Side-chain replacements in a minibinder against Elongator complex protein 6

The binder covers a surface of Elongator complex protein 6 from Ditrysia made of a largely hydrophobic helical patch, bordered by acidic side chains and a polar loop. The 69-residue binder meets it with its second and third helices. All structures and effects on binding described here are computed by prediction, and none is measured.

Target sequence: MSIQKVSRERTRLFSTHADSVLTEGRYVRFCDNSITLSDWRFSKFIIYVPLASQDIVHCFRMSDIITSCLQLQKNISTNRIVVKEINGCDGSFIVNCVISYCIKQNSPLLIVSSHNSITHYHNVGLRMNHNLFKSCEAGVIHYFDFGDATLTNIMEYAESDQLLIDVLKNIEEMQRNHDTVNIIFDGITHLLDLQYTLQEVNKFCSEIIEIAAKSKNPFVIFHCNDVIEDDANHCLANLLSHKAQTVVEVENLSSGLSSDVSGHLTIKYPGNKFNEEHIHTVDMKPKKYLFKLFDRGVKLLAPGTV

Starting binder sequence: MSILEELERYYERFEEEEDDMSEEEVMEMIRELKDLADYANSDERYEILKVIVFMMRRYRIRQRRRARR

Here is the predicted structure of the unmutated complex.
């Protein structure tokens, strides 16, 4: 068993379950002692500052704000969304909010991950007051470990494109049992590191969208990195953005980190010119938020009125 | 020894010895890396995966070059 110490920039104390605010999930850990997190995978808790209760309420509404910005509650034919982590900025909280939404709504979801284990998603879910394993047992949440499947594919000398086909078949299989099948591909740009070409990954993403459209009003989320110095990676992130109705960008502050703010969350609606028939023509302005990452969580800050 | 330090040693050994490694030796090293991944966090697991893919790709290229004769 390997024990890894988690470096902490700042420790927040949130003292009691009985006094818990809306979204803390009835659980806050007192952190006056060093806590070894390697065994529990607790590196990303949501930690609430007890001092500014109004700010805490804004943090608890993060999930609702994000799912509303992504239009997950609207009847959209195929809701195509890209979440871009700009130059390594951690945007995983966006995906985790969507997973939480699907569990709470009992909405069928396939999670395909290049790098995160099912246990990772489960542990994050516990901090968000839901049980992923239980939702998987109920047949609502499905998980495809693309990383582990790649290892198996290599060990059996199978063709690399067979793995892409297997993902598509998993979507179709789930569609036989559900009217709506939603899809998250977490780490789609990592496939470039797994010996797929830019063209192969781009075509694969188009095929996922095409197959997803066979069910009723699904969403498809591609969660990716956008690394400007890596031409193929940056090109793929741009190609994914052109497929999407909604583009989420998560980026660090240009001046570096401050004690109050970690980065920018920008949500754009580039759109739906003529490809989406019944689409709203109402101008959907970009939405911007500031956010703060903690060792154990994320806090979404309302933009100032300046 | 940390997981990433062990991974680095596998990578260095492969680069030094790959021309002399049999298929069985390459696959044994890959199996050892899969076992190492069982103890890894998500970031470490991803790094291990990249090394396995690199090793297998280099092995396949080497086998194709030998077979063209």
């Amino acid at each position: 068993m390997s024990i890894q110490k988690v470096s902490r920039e700042r420790t927040r104390l949130f003292s009691t379950h009985a006094d818990s605010v809306l979204t803390e999930g009835r659980y806050v850990r007192f952190c006056d002692n060093s806590i070894t997190l390697s065994d529990w995978r607790f590196s990303k808790f949501i930690i609430y500052v007890p001092l500014a209760s109004q700010d805490i309420v804004h943090c608890f509404r993060m999930s609702d704000i994000i799912t509303s910005c992504l239009q997950l509650q609207k009847n959209i034919s195929t809701n195509r969304i890209v979440v871009k982590e700009i130059n390594g900025c951690d945007g995983s909280f966006i995906v985790n909010c969507v997973i939480s939404y699907c569990i709470k709504q009992n909405s069928p979801l396939l999670i395909v991950s290049s790098h995160n284990s099912i246990t990772h998603y489960h542990n994050v879910g516990l901090r968000m007051n839901h049980n992923l394993f239980k939702s998987c047992e109920a047949g609502v949440i499905h998980y495809f470990d693309f990383g582990d499947a790649t290892l198996t594919n290599i060990m059996e000398y199978a063709e690399s494109d067979q793995l892409l086909i297997d993902v598509l078949k998993n979507i179709e299989e789930m569609q036989r049992n559900h009217d709506t099948v939603n899809i998250i591909f977490d780490g789609i740009t990592h496939l470039l590191d797994l010996q797929y070409t830019l063209q192969e990954v781009n075509k694969f993403c188009s095929e996922i969208i095409e197959i997803a459209a066979k069910s009723k009003n699904p969403f498809v989320i591609f969660h990716c990195n956008d690394v400007i110095e890596d031409d193929a990676n940056h090109c793929l992130a741009n190609l994914l953005s052109h497929k999407a109705q909604t583009v989420v960008e998560v980026e660090n502050l240009s001046s570096g980190l401050s004690s109050d703010v970690s980065g920018h969350l920008t949500i754009k609606y580039p759109g739906n010119k003529f490809n989406e028939e019944h689409i709203h023509t109402v101008d959907m302005k970009p939405k911007k938020y500031l956010f703060k990452l903690f060792d154990r969580g994320v806090k979404l800050l309302a933009p100032g009125t300046v | 020894m940390s997981i990433l330090e062990e991974l680095e040693r596998y990578y260095e050994r492969f680069e030094e010895e790959e021309d002399d490694m049999s298929e069985e030796e390459v696959m044994e090293m890959i199996r050892e890396l899969k076992d190492l991944a069982d103890y890894a966090n998500s970031d470490e697991r991803y790094e291990i995966l990249k090394v396995i893919v690199f090793m297998m790709r280099r092995y396949r290229i080497r086998q194709r070059r030998r077979a063209r004769r």

In the starting model, binder helix 3 lays L49, I52, V53 and M56 across the patch formed by target L151, I154 and L194. Binder helix 2 runs alongside, against target L151 and M155.

Trial 1. M27F leaves predicted binding essentially unchanged relative to the starting design. The methionine in binder helix 2 lies against target M155, and the phenylalanine does the same in a shifted pose. The aromatic ring finds no additional partner, and M27 is retained.

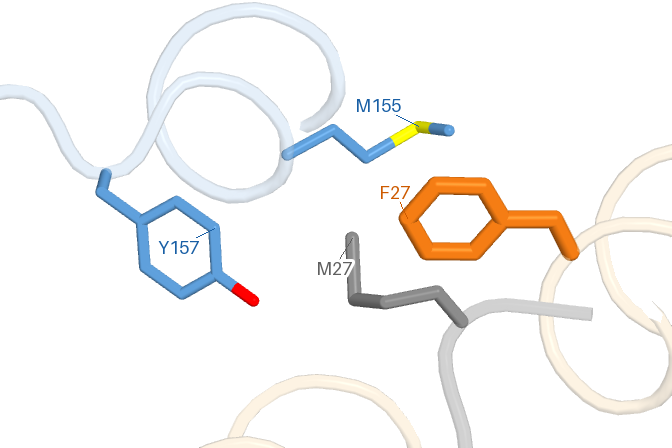
M27F near target M155 and Y157, with the old side chain in gray, the new one in orange and target residues in blue. Only one of the repeated predictions is pictured each time, with dashes for its possible hydrogen bonds; some don't hold up in repeat predictions, and the text doesn't count them.

Trial 2. Y59F is computed to be neutral. The tyrosine in binder helix 3 only grazes target Y157, and the phenylalanine makes no lasting contact with the target. The hydroxyl appears to contribute little at this peripheral site, and the starting design stands.

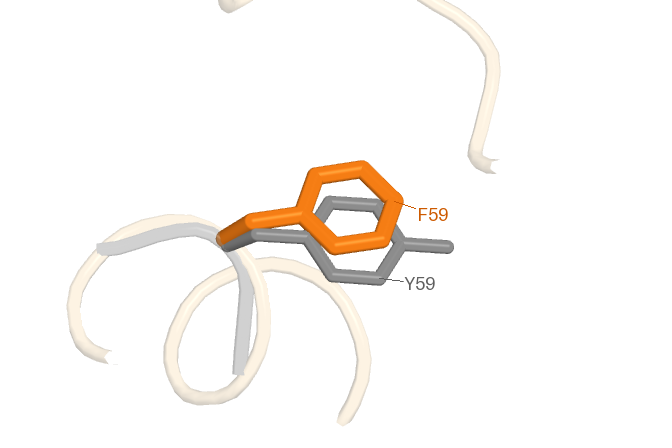
Y59F, with the old binder laid onto the new pose and no target residue close enough to be drawn.

Trial 3. S42N has no appreciable effect on predicted binding. The serine in binder helix 3 hydrogen-bonds to N116 in the target's polar loop. Asparagine keeps that bond, adds bonds to target H120 and the S117 backbone, and rests against N116 and H120. However, the pose moves and binder K34 loses contact with target L151, which may offset the richer polar network. The replacement is not kept.

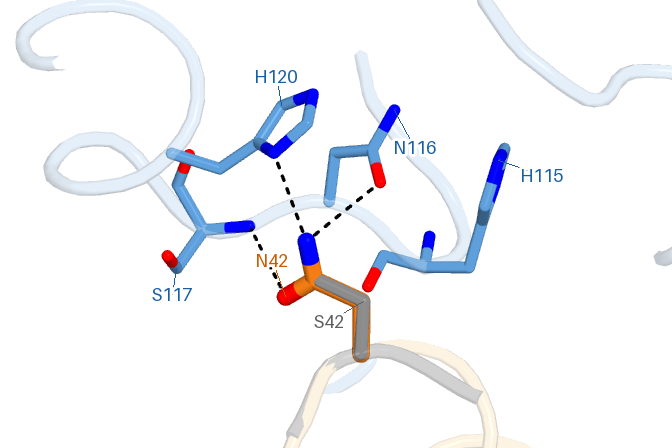
S42N with target H115, N116, S117 and H120.

Trial 4. M27E+R31M+R57K is expected to leave affinity about where it was. In binder helix 2, E27 still lies against target M155, while M31 gives up the arginine's faint contact with that residue. In helix 3, K57 brushes target L194 and Q195, where the arginine had no stable partner. The binder shifts, and its Y46 parts from target H115. Individual effects cannot be separated, and none of these replacements is carried forward.

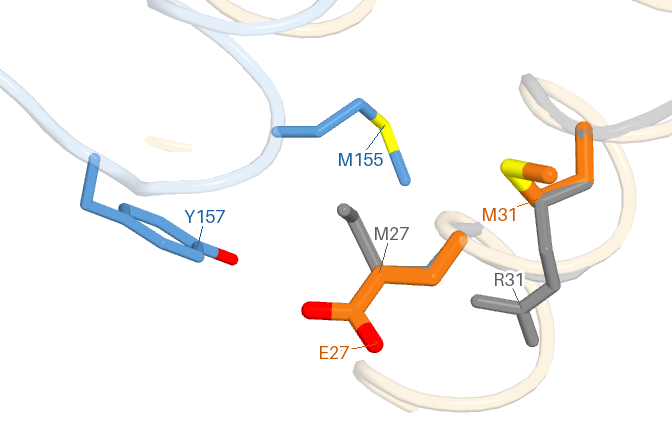
M27E and R31M near target M155 and Y157, with the old binder laid onto the new pose.

Trial 5. A37R is predicted to improve binding. The alanine in binder helix 2 makes no sustained contact, whereas the long, positively charged arginine forms a salt bridge with target D148, beside the hydrophobic patch. This charge pairing is a plausible source of the gain in this setting, although the pose also changes and binder Y46 loses contact with target H115. The variant becomes the best design so far.

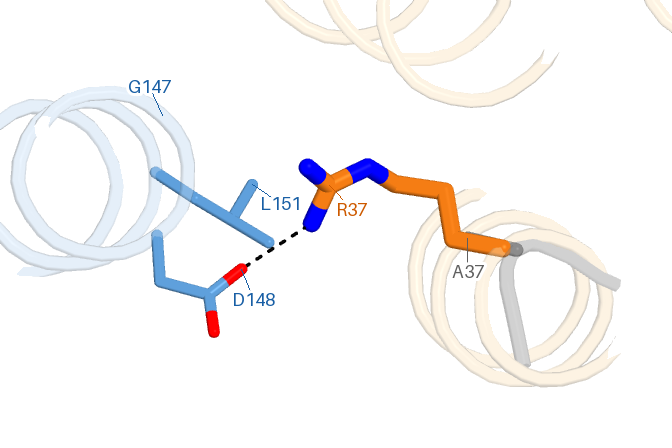
A37R with target G147, D148 and L151, with the old binder laid onto the new pose.

Trial 6. Y46F, added to A37R, is computed to be favorable. The tyrosine in binder helix 3 sits against target H190 and D193 and hydrogen-bonds to D193. Phenylalanine gives up that bond but, in an adjusted pose, contacts H115 and L194 as well as H190 and D193. Without the hydroxyl, the ring seems to seat more fully among these residues, and the wider packing apparently outweighs the lost bond. F46 is carried forward.

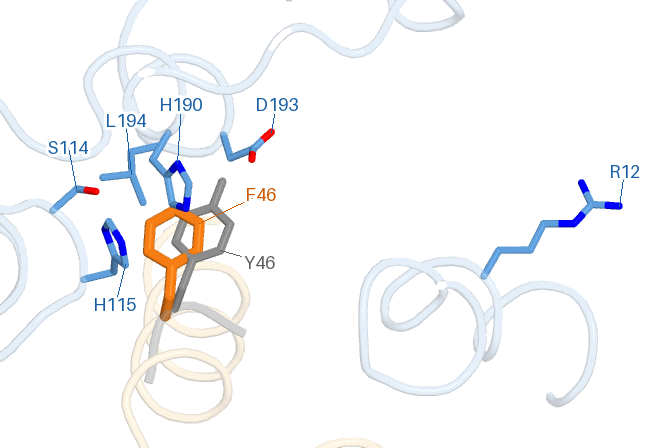
Y46F among target S114, H115, H190, D193 and L194.

Trial 7. With E47Q, predicted binding is unchanged from the best design so far. The glutamate in binder helix 3 has only a marginal contact with target F14, and the glutamine has no consistent contact after the pose shifts. The charge here seems to matter little, and E47 stays.

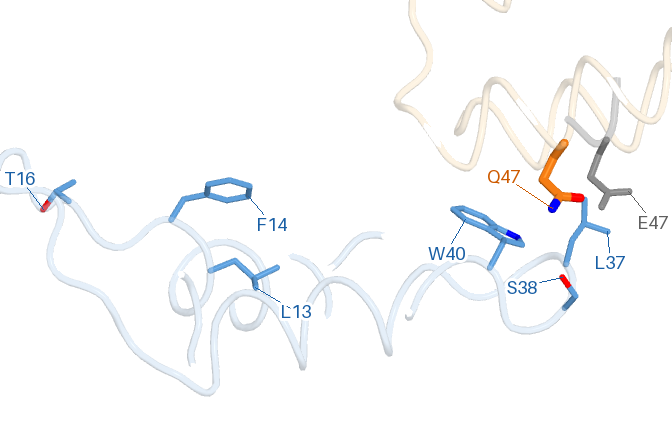
E47Q with target L13, F14, T16, L37, S38 and W40.

Trial 8. F46T is predicted to impair binding. The short, branched threonine keeps contact with target H190 but loses the ring's contacts with H115, D193 and L194. In the altered pose, binder R37 gains packing against target L151 and binder K50 forms a salt bridge with target D193, but these do not compensate. Together with trial 6, this suggests that the site rewards a large side chain, best filled by a nonpolar ring among those tried. F46 is retained.

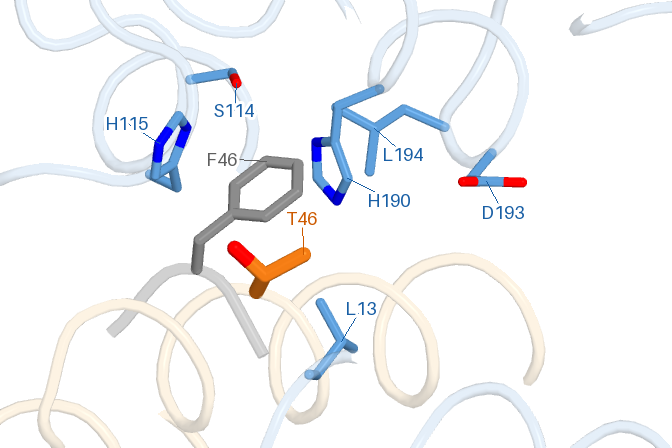
F46T with target S114, H115, H190, D193 and L194.

Trial 9. K50V is expected neither to enhance nor to reduce affinity. At this position in binder helix 3, valine lies against target D193 as lysine does. The pose rearranges so that binder R37 meets target L151, and binder V53 and R57 meet target Q195. Meanwhile, hydrogen bonds are lost from binder S42 to target N116 and from binder R60 to the target I154 backbone. The gains and losses may cancel, and K50 remains.

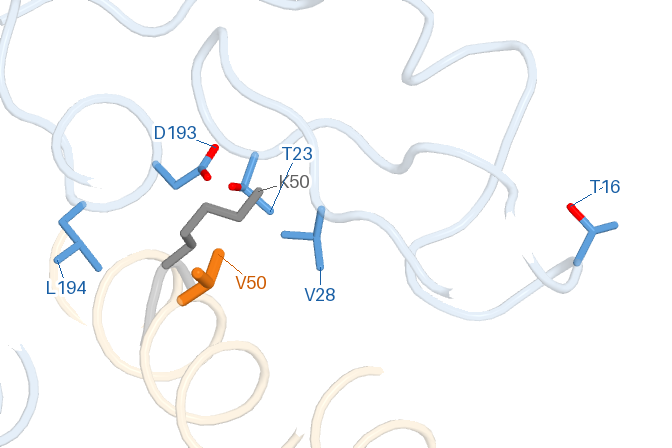
K50V with target T16, T23, V28, D193 and L194.

Trial 10. S42D gives a design that is predicted to bind more tightly than the A37R+Y46F design. The serine touches target H115 and hydrogen-bonds to N116. Aspartate instead rests against N116 and S117 and bonds to both the side chain and the backbone of S117. A carboxylate is a strong acceptor for hydroxyl and backbone amide groups, which may explain why it helps where neutral asparagine did not, although the two were tried in different backgrounds. The packing also reorganizes: binder R37 gains target L151, I52 takes over target I154 from V53, and V53 gains target Q195. Binder I30 and M56 lose target M155 and Y157, respectively. This is now the best design so far.

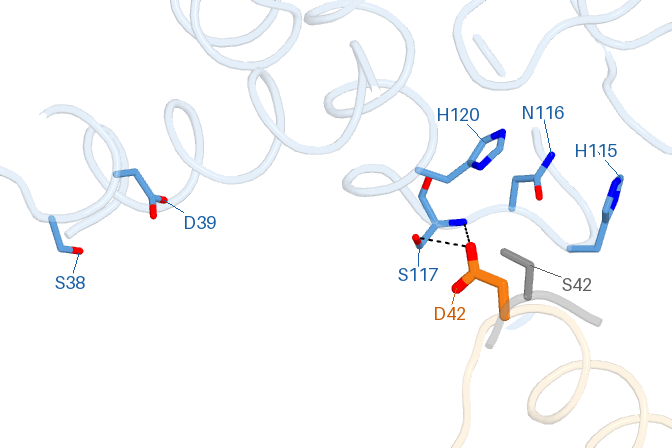
S42D with target H115, N116, S117 and H120.

Trial 11. R37A, which reverses trial 5, leaves predicted binding about the same. Alanine loses both the salt bridge with target D148 and the packing against L151, while binder V53 regains target I154. With F46 and D42 in place, the arginine appears dispensable, so its earlier benefit probably depends on context. The reversal offers no gain, and R37 is kept.

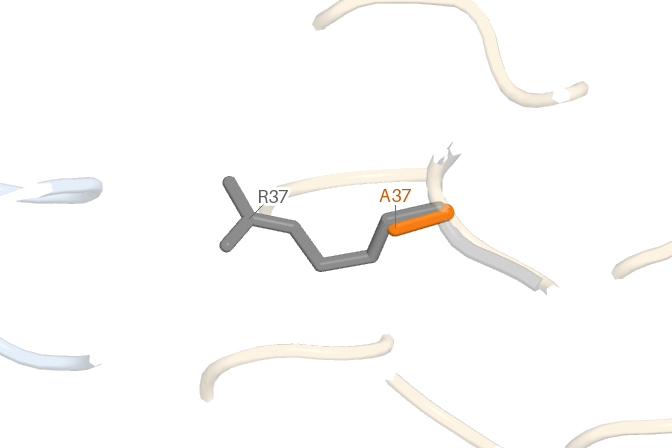
R37A, with the old binder laid onto the new pose and no target residue close enough to be drawn.

Trial 12. E8Q+I30A+D43Y is expected to enhance affinity. Binder positions 8, in helix 1, and 43, in helix 3, have no persistent target contact before or after. In helix 2, A30 packs against target M155, which the larger isoleucine had only skimmed. As the pose shifts, binder M27 loses target M155 and binder I52 loses target I154. The contacts do not clearly explain the gain, and no single replacement can be credited. All three are carried forward.

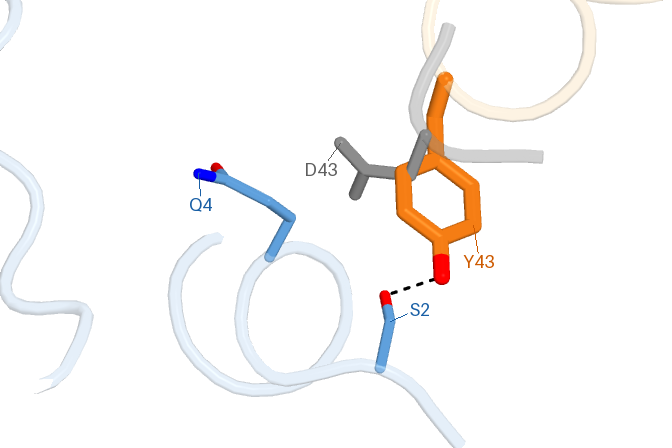
D43Y with target S2 and Q4.

Trial 13. S2T+R9A+R31E is computed to be neutral against the best design so far. Binder position 2, in the N-terminal loop, and position 9, in helix 1, form no stable target contact with either side chain. In helix 2, E31 settles against target M155 in a shifted pose, where the arginine made only slight contact. The set is not adopted.

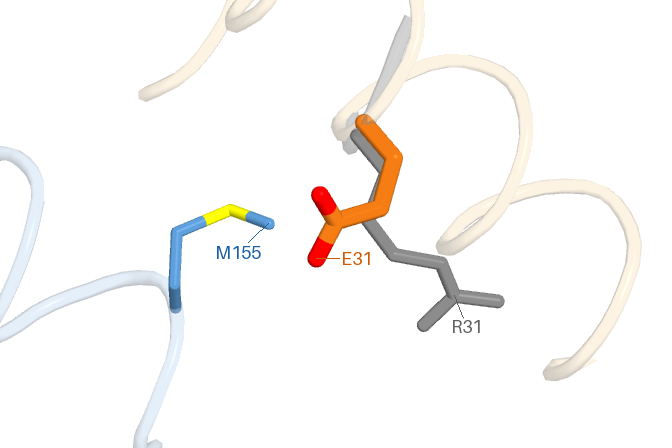
R31E with target M155.

Trial 14. R31E alone produces no clear change in predicted binding. The pose again moves, and the glutamate again turns a glancing contact with target M155 into packing. Neither this contact nor the charge reversal appears to matter much, which also suggests that S2T+R9A masked no benefit in trial 13. R31 stays.

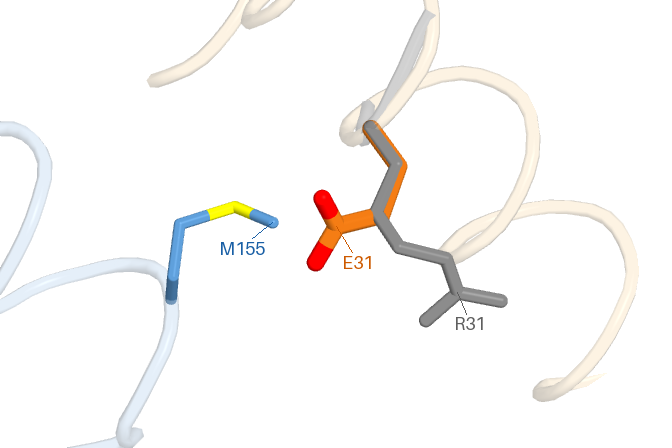
R31E with target M155, with the old binder laid onto the new pose.

The best design overall comes from trial 12 and carries E8Q+I30A+A37R+S42D+D43Y+Y46F. It is predicted to bind far more tightly than the starting design, and its interface is modelled with confidence.

Final binder sequence: MSILEELQRYYERFEEEEDDMSEEEVMEMARELKDLRDYANDYERFEILKVIVFMMRRYRIRQRRRARR

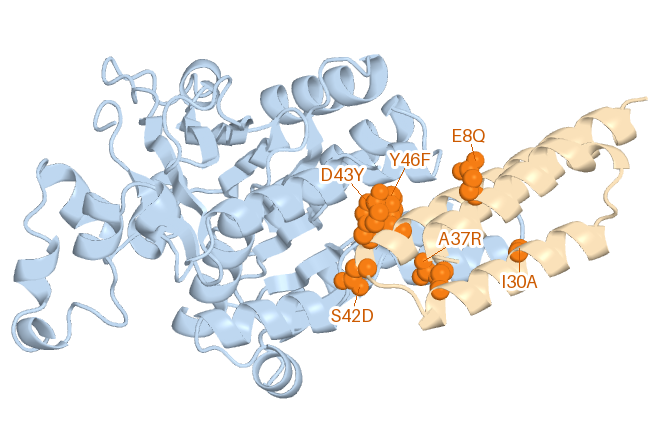
The final complex, with the target in pale blue, the binder in pale orange and side chains that differ from the start as orange spheres.

For this target, the predictions favor a binder whose third helix carries most of the interface. Position 46 is best served by phenylalanine, packed among target S114, H115, H190, D193 and L194; tyrosine and threonine both compare unfavorably with it. Position 42 favors aspartate, bonded to target S117, whereas the extra hydrogen bonds of asparagine bring no predicted gain. Nonpolar binder L49, I52, V53 and M56 cover target L151, I154 and L194, with R57 and R60 bonding to the target backbone nearby, although the nonpolar residues were never varied.

Around this core, binder R37 and R45 pair with target D148, with R37 helpful in one background and dispensable in another. Binder K34 and A30 rest on target L151 and M155, but A30 is supported only in combination with Q8 and Y43. The replacements tried at binder positions 27, 31, 47, 50 and 59 offer no predicted advantage. The clearest thing to avoid is trading the ring at position 46 for a small polar side chain.